Reshaping a minibinder against a bacterial nitroreductase

The starting design is a helical minibinder of 81 residues, resting mainly by its fourth and fifth helices on a nitroreductase from Chitinophaga solisilvae. Every structure and binding outcome here is computed, with no experiment behind it.

Target sequence: MMQAIDTLPETGDMMTHLIRGRRSIYADAYTGEEIPAALLEEILINATWAPTHKMTEPWRFVAMMGAQRAAFGSYLEAWYRDYYQQRMSAEAFAEKQHYLLQYPLKAACMIGIVLVKSEQASLPEWEEIAAIASAVQNMALSCTSRGIGSYWDSGAASVAYVASQGLAANEQSLGIFFMGYPEVLHTVPRKKRTPAEQKITWLT

Starting binder: GVNVLAMTREQLLEYIEDDHGVAKPELADLTQEDLQEMLTSPDFQNLLNDKEASAGQRERDTMWMLRVLIRAILERKRAAQ

Co-folded model of the target and the binder:
């Protein structure tokens, strides 16, 4: 029987605080400050402790740092160039190009989220995706506990960029998890939630 | 689904502040005329009315455009001093 958690009655309050305090924070809000390598490793290890059916561990994490951030900025600009050029004035379009090029440079790290499909376990894909979502939530809570902002971008450009870094035949890109220290640590408003009772059916 | 054109000034300023941790501009210096200029800007109107974009894309693009316009207005005010 584990004892450490049983002797810390306020542990539940701390977990509730982290869970309810976690917010998606866009890289627009990040400073560009690096995350220490040891801390990043701890966050990634926590991701690998998510539950998986049949212990398939259907994930691979691609840490993209340094020059990869600028490479993604160039990729984003190219991906959206024609779309935005057709939708705004030349002056606004130049602003958008600059924004796209600079956006990933504000992040400390970009983590490519890769689904690794188990060929032997024959699990439904939704179970493997649910395991990955659990892993990403572990990372998000780990980030929140350390004052690190994060969010998961599953947009087409992010999905495609991760795929372009190389995928095996049984792999699928699920986009990019961004991490970075926010410029303003305490100003993210709490988002409203539907009252929990509307989402709960009790059977007794 | 948010209709920024139906918002009061106070509602619009709150909406701009609630953007995923992005640092808010100096909103207290914006006048009602500044807000009208932003909302009637052709760039903003084109993004707001883009029916080919998803609702999420429109919301993110219009929020970005509002921040660009606010920065331009505040820079113009600062240069006039």
């Amino acid at each position: 029987m584990m004892q450490a958690i049983d002797t810390l009655p306020e542990t539940g309050d701390m977990m509730t605080h982290l869970i309810r305090g976690r917010r998606s924070i866009y890289a627009d809000a990040y400073t560009g400050e690096e995350i220490p390598a040891a801390l990043l490793e701890e966050i990634l290890i926590n991701a690998t402790w998510a539950p998986t059916h049949k212990m398939t561990e259907p994930w691979r994490f691609v840490a993209m740092m340094g020059a990869q951030r600028a490479a993604f900025g160039s990729y984003l600009e190219a991906w959206y160039r024609d779309y935005y050029q057709q939708r705004m004035s030349a002056e606004a379009f130049a602003e958008k190009q600059h924004y796209l090029l600079q956006y990933p440079l504000k992040a400390a790290c970009m983590i490519g989220i890769v689904l690794v499909k188990s060929e032997q376990a024959s699990l439904p894909e939704w179970e493997e995706i649910a395991a990955i979502a659990s892993a990403v939530q572990n990372m998000a809570l780990s980030c929140t506990s350390r004052g690190i902002g994060s969010y998961w971008d599953s947009g087409a450009a992010s999905v495609a960029y991760v795929a372009s870094q190389g995928l095996a035949a049984n792999e699928q890109s699920l986009g990019i998890f961004f991490m970075g220290y926010p410029e303003v640590l305490h100003t993210v408003p709490r988002k409203k939630r539907t009252p929990a009772e509307q989402k709960i059916t009790w059977l007794t | 689904g948010v209709n920024v054109l139906a918002m009061t000034r106070e509602q619009l300023l709150e909406y701009i502040e609630d953007d995923h941790g992005v640092a808010k501009p100096e909103l207290a210096d914006l006048t009602q005329e500044d807000l009208q200029e932003m909302l009637t800007s052709p760039d903003f109107q084109n993004l707001l009315n883009d029916k080919e974009a998803s609702a999420g894309q429109r919301e993110r693009d219009t929020m970005w455009m509002l921040r660009v316009l606010i920065r331009a207005i505040l820079e113009r005010k600062r240069a006039a001093q």

On helix 5, the binder's W64 lies against target M88, E95, K96 and Y99, while on helix 4 its L47 also meets target M88. Charge pairs surround this patch: binder D50 and E52 with target R87, binder D61 with target K96, and binder R71 with target E95. Each step makes replacements in the incumbent, the best design so far.

Step 1 changes N to Y at position 46 and R to K at position 71. The asparagine, on helix 4, grazes target R87, and the arginine forms a salt bridge with target E95. Predicted affinity is lower, so the starting design stays. The tyrosine rests on target R87, but the lysine finds no lasting partner and binder D50 loses its hydrogen bond to target Y83. The lost polar contacts may outweigh the added packing.

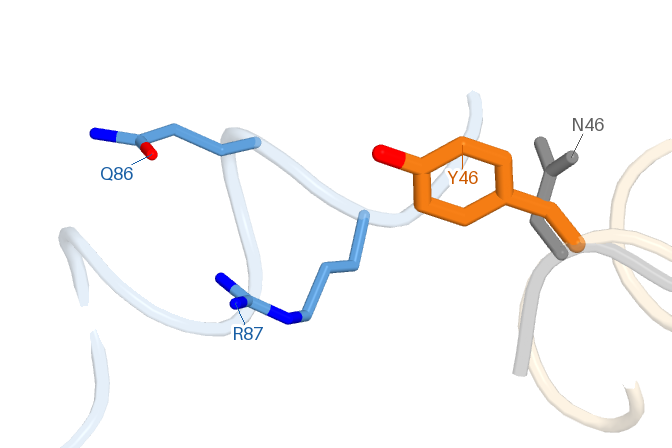
N to Y at position 46 beside target Q86 and R87, with the old side chain gray, the new one orange and target residues blue. In every panel, a dashed line is a polar contact in that particular model; the text counts only contacts that most of the models share.

Step 2 tries V to M at position 22, a loop site with no regular target contact, and R to K at position 67, where helix 5 brushes target D28. Predicted affinity is about the same, and neither is kept. Neither new side chain engages the target, which suggests little was at stake.

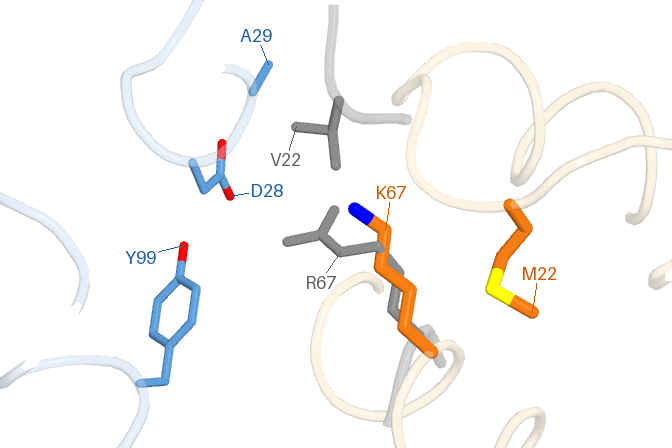
R to K at position 67 and V to M at position 22, with target D28, A29 and Y99.

Step 3 makes D to T at position 43 and D to Q at position 50. The first aspartate, on helix 4, hydrogen bonds to the side chain and backbone of target S89. The second, in the following loop, bonds to target Y83 and pairs with R87. The result is lower predicted affinity. In a shifted pose, the threonine only skims target R87 and M88, and the glutamine leans on Y83 and R87. New contacts to target Y26 and D153 apparently cannot make up for the aspartates' bonds.

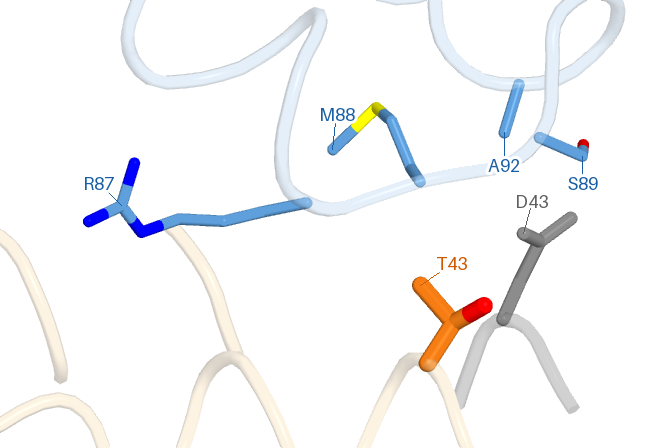
D to T at position 43, with target R87, M88, S89 and A92.

Step 4 combines E to R at position 52 with D to G at position 61. The loop glutamate pairs with target R87, and the helix 5 aspartate bonds to target Y84 and pairs with K96. Predicted affinity is far lower. The binder cannot be placed reliably, so there are no new contacts to read. Arginine may repel target R87, while glycine removes a side chain and could loosen the helix.

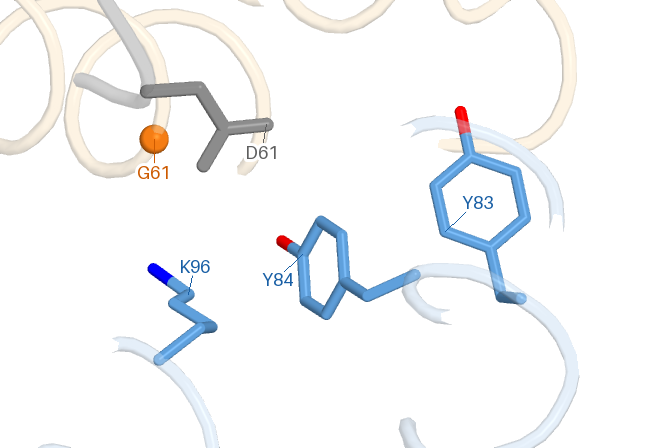
D to G at position 61, with target Y83, Y84 and K96.

Step 5 brings V to R at position 68 and R to Y at position 71, both on helix 5. The valine just reaches target E95, the old arginine's partner. Predicted affinity holds roughly level, and the incumbent stands. The pose moves and the tyrosine makes no lasting contact, but the new arginine lies on target A92 and bridges to E95. Relocating the salt bridge may be an even trade.

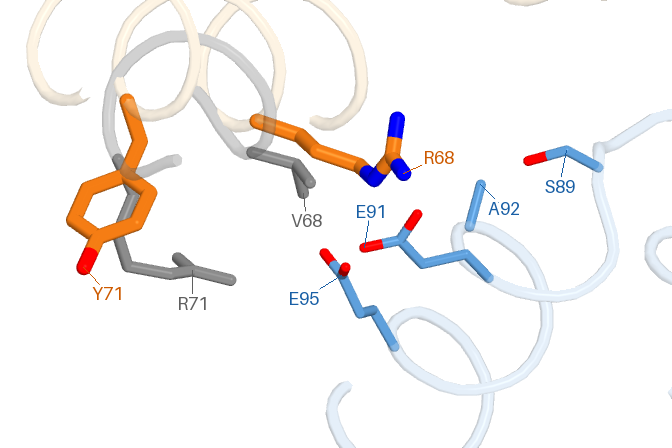
V to R at position 68 and R to Y at position 71, with target S89, E91, A92 and E95.

Step 6 introduces L to V at position 47, which sits against target M88, and E to A at position 52, which pairs with target R87. This version has lower predicted affinity. Both shorter side chains hardly reach their former partners, so lost packing, lost charge pairing or both could be responsible.

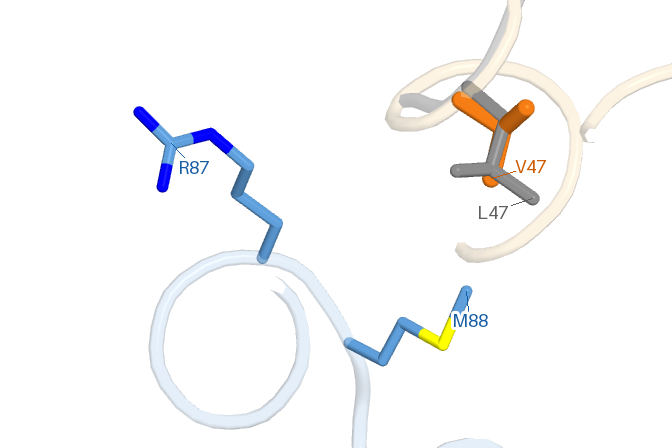
L to V at position 47, with target R87 and M88.

Step 7 tests D to G at position 18, a helix 1 site without a stable target partner, and L to G at position 47, again opposite target M88. Predicted affinity comes out lower. The binder shifts, its G18 grazing target R190 and its G47 losing touch. As in step 6, uncovering the methionine is a plausible cost, though glycines may also destabilize the helices.

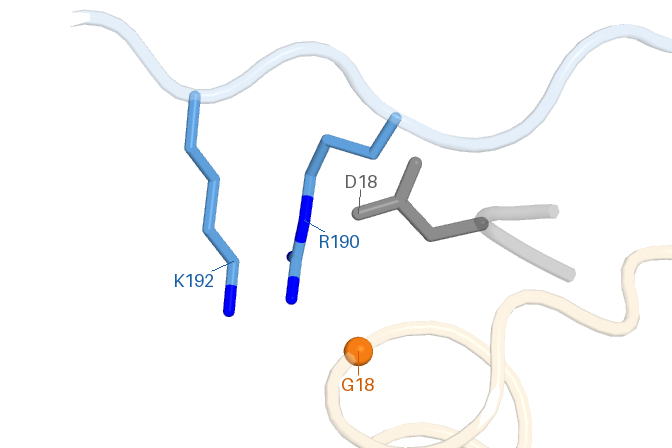
D to G at position 18, with target R190 and K192 and the old binder laid onto the new pose.

Step 8 changes L to A at position 13 and V to Y at position 68. The leucine, on helix 1, has no sustained target contact, and the valine brushes target E95. Predicted affinity is higher, and this design becomes the incumbent. The alanine stays out of the interface, while the tyrosine lies across target A92 and E95. Contacts with target Y83 and R87 grow, although binder D61 loses its bridge to target K96. The ring probably covers helix surface that valine could not, but the replacements are not tested separately.

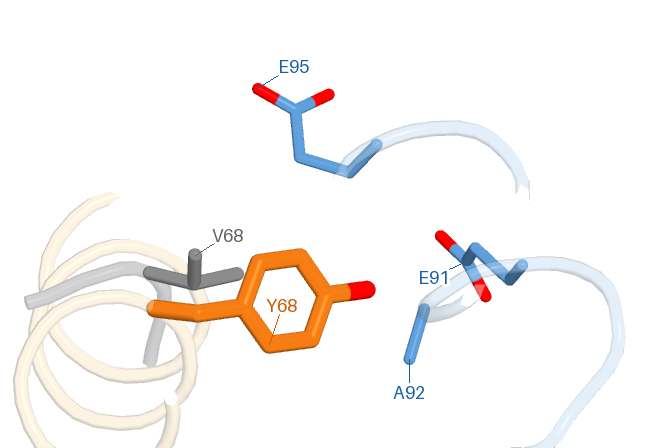
V to Y at position 68, with target E91, A92 and E95.

Step 9 makes H to F at position 20 and A to K at position 72. The histidine, on helix 1, rests on target S24 and Y26 and shares a backbone hydrogen bond with the latter. The alanine, on helix 5, has no regular partner. Again predicted affinity is higher, and both replacements join the incumbent. The phenylalanine leaves the interface, but the lysine bridges to target E91 and E95, and binder E14 and D18 now pair with target K192. The gain could come from matching that acidic patch, from helix 1's new contacts, or both.

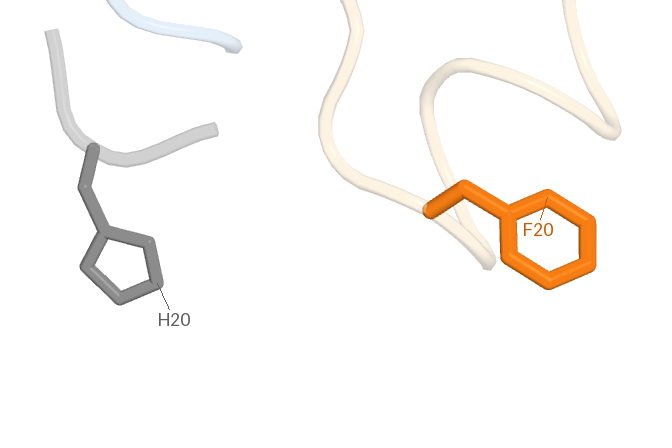
H to F at position 20, with the old binder laid onto the new pose and no target residue near enough to draw.

Step 10 tries S to D at position 54, in a loop, and I to T at position 70, on helix 5. Neither old residue holds on to the target. There is little change in predicted affinity, and the incumbent remains. The new residues are just as uninvolved.

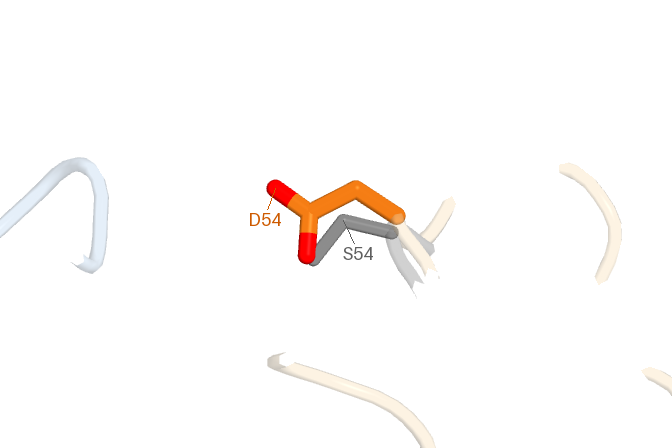
S to D at position 54, with no target residue close enough to show.

Step 11 pairs S to A at position 41 with S to D at position 54, both loop sites lacking a consistent target contact. Predicted affinity is essentially unchanged, so neither is carried forward. No contact appears, and these sites seem tolerant.

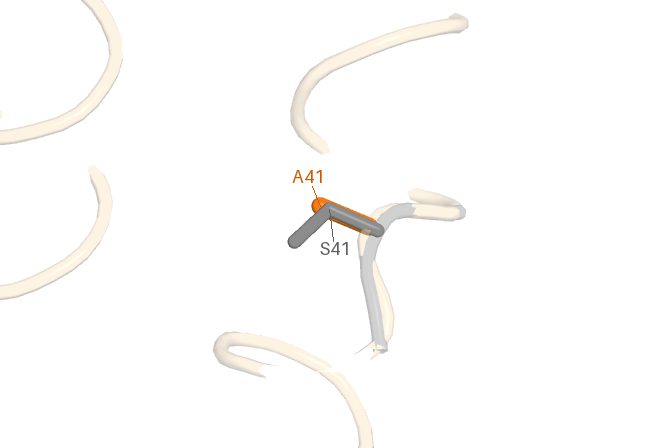
S to A at position 41, with no target residue in drawing range.

Step 12 introduces E to L at position 14 and D to L at position 43. The glutamate links helix 1 to target K192, and the aspartate touches target M88 and hydrogen bonds to S89. This time predicted affinity is far lower. Binder L14 only skims target R190, and binder L43 meets target M88 without bonding to S89. As the pose shifts, binder D18 also lets go of target K192, and packing on target P189 is lost. Leucine offers neither charge nor side-chain hydrogen bonds, a likely mismatch at either site.

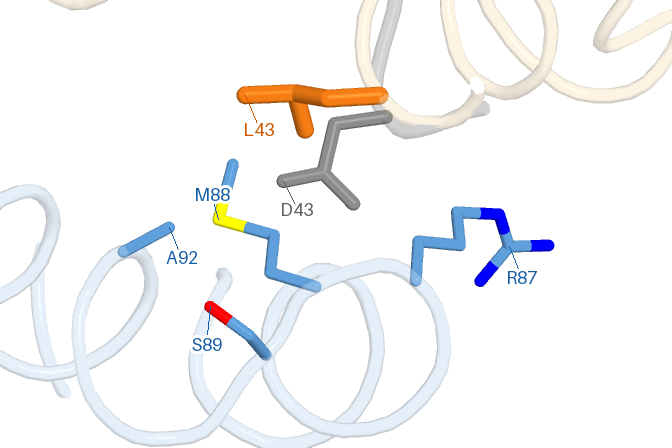
D to L at position 43, with target R87, M88, S89 and A92.

Step 13 combines G to N at position 21, in a loop grazing target P189, with Y to R at position 68, which covers target A92 and E95. Predicted affinity ends up lower. The asparagine bonds to target R23 and the S24 backbone, and the arginine keeps the packing while bridging to target E95. However, the binder moves and helix 1 loses its hold on target K192 and P189, which may cost more than the new bonds return.

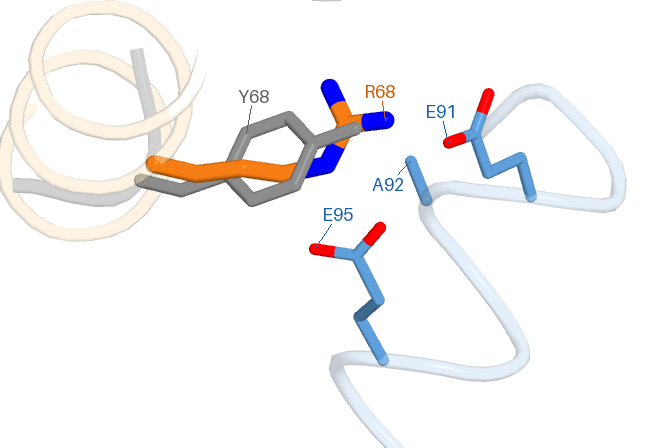
Y to R at position 68, with target E91, A92 and E95.

Step 14 tests R to N at position 67, lightly touching target D28, and Y to F at position 68, lying on target A92 and E95. Predicted affinity is much the same, leaving the incumbent in place. The asparagine has no lasting contact, while the phenylalanine covers target E91, A92 and E95. The ring seems to matter more than tyrosine's hydroxyl.

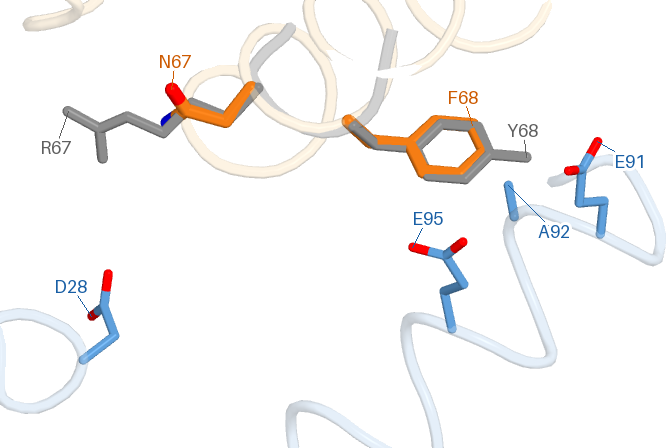
Y to F at position 68 and R to N at position 67, with target D28, E91, A92 and E95.

Step 15 makes Q to W at position 57 and K to R at position 72, both on helix 5. The glutamine rests on target Y83, and the lysine pairs with target E91 and E95. Together they give lower predicted affinity. The tryptophan reaches target L76, Y80 and Y103 and hydrogen bonds to Y80, but the arginine bridges only to target E91, and binder E14 releases target K192. Those lost charge pairs may outweigh the extra packing.

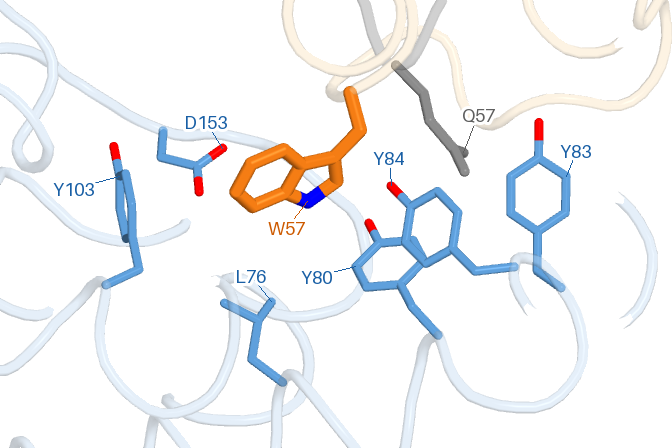
Q to W at position 57, with target L76, Y80, Y83, Y84, Y103 and D153.

The best design is the incumbent from step 9, with far higher predicted affinity than the start and a confidently modelled interface. It carries L to A at position 13, H to F at position 20, V to Y at position 68 and A to K at position 72.

Final binder: GVNVLAMTREQLAEYIEDDFGVAKPELADLTQEDLQEMLTSPDFQNLLNDKEASAGQRERDTMWMLRYLIRKILERKRAAQ

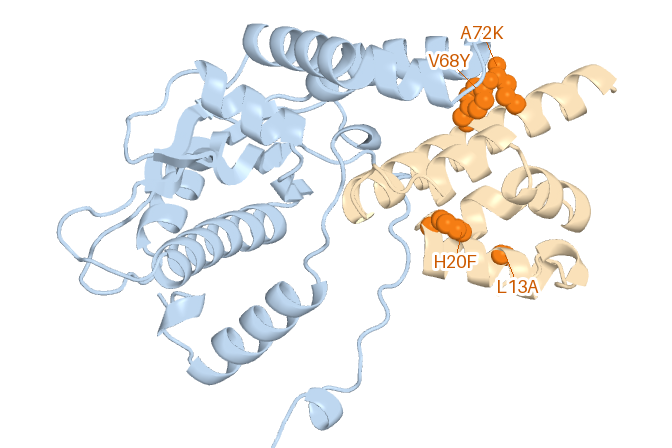
The final complex, with the target pale blue, the binder pale orange and side chains that differ from the start as orange spheres.

The predictions favor a nonpolar center ringed by matched charges. Binder L47, W64 and M65 cover target M88, though the latter two were never varied, and an aromatic ring at position 68 suits target A92 and E95. Acidic side chains are favored at binder position 43 for target S89, at 50 and 52 for target R87, at 61 for target Y84 and K96, and at 14 and 18 for target K192. Binder R71 and K72 supply positive charge opposite the target's E91 and E95 patch.

Because replacements came in pairs, these individual preferences are inferences. On that evidence, the predictions argue against shrinking binder L47, stripping the interface acids, or adding a local contact at the expense of helix 1's salt bridges to target K192.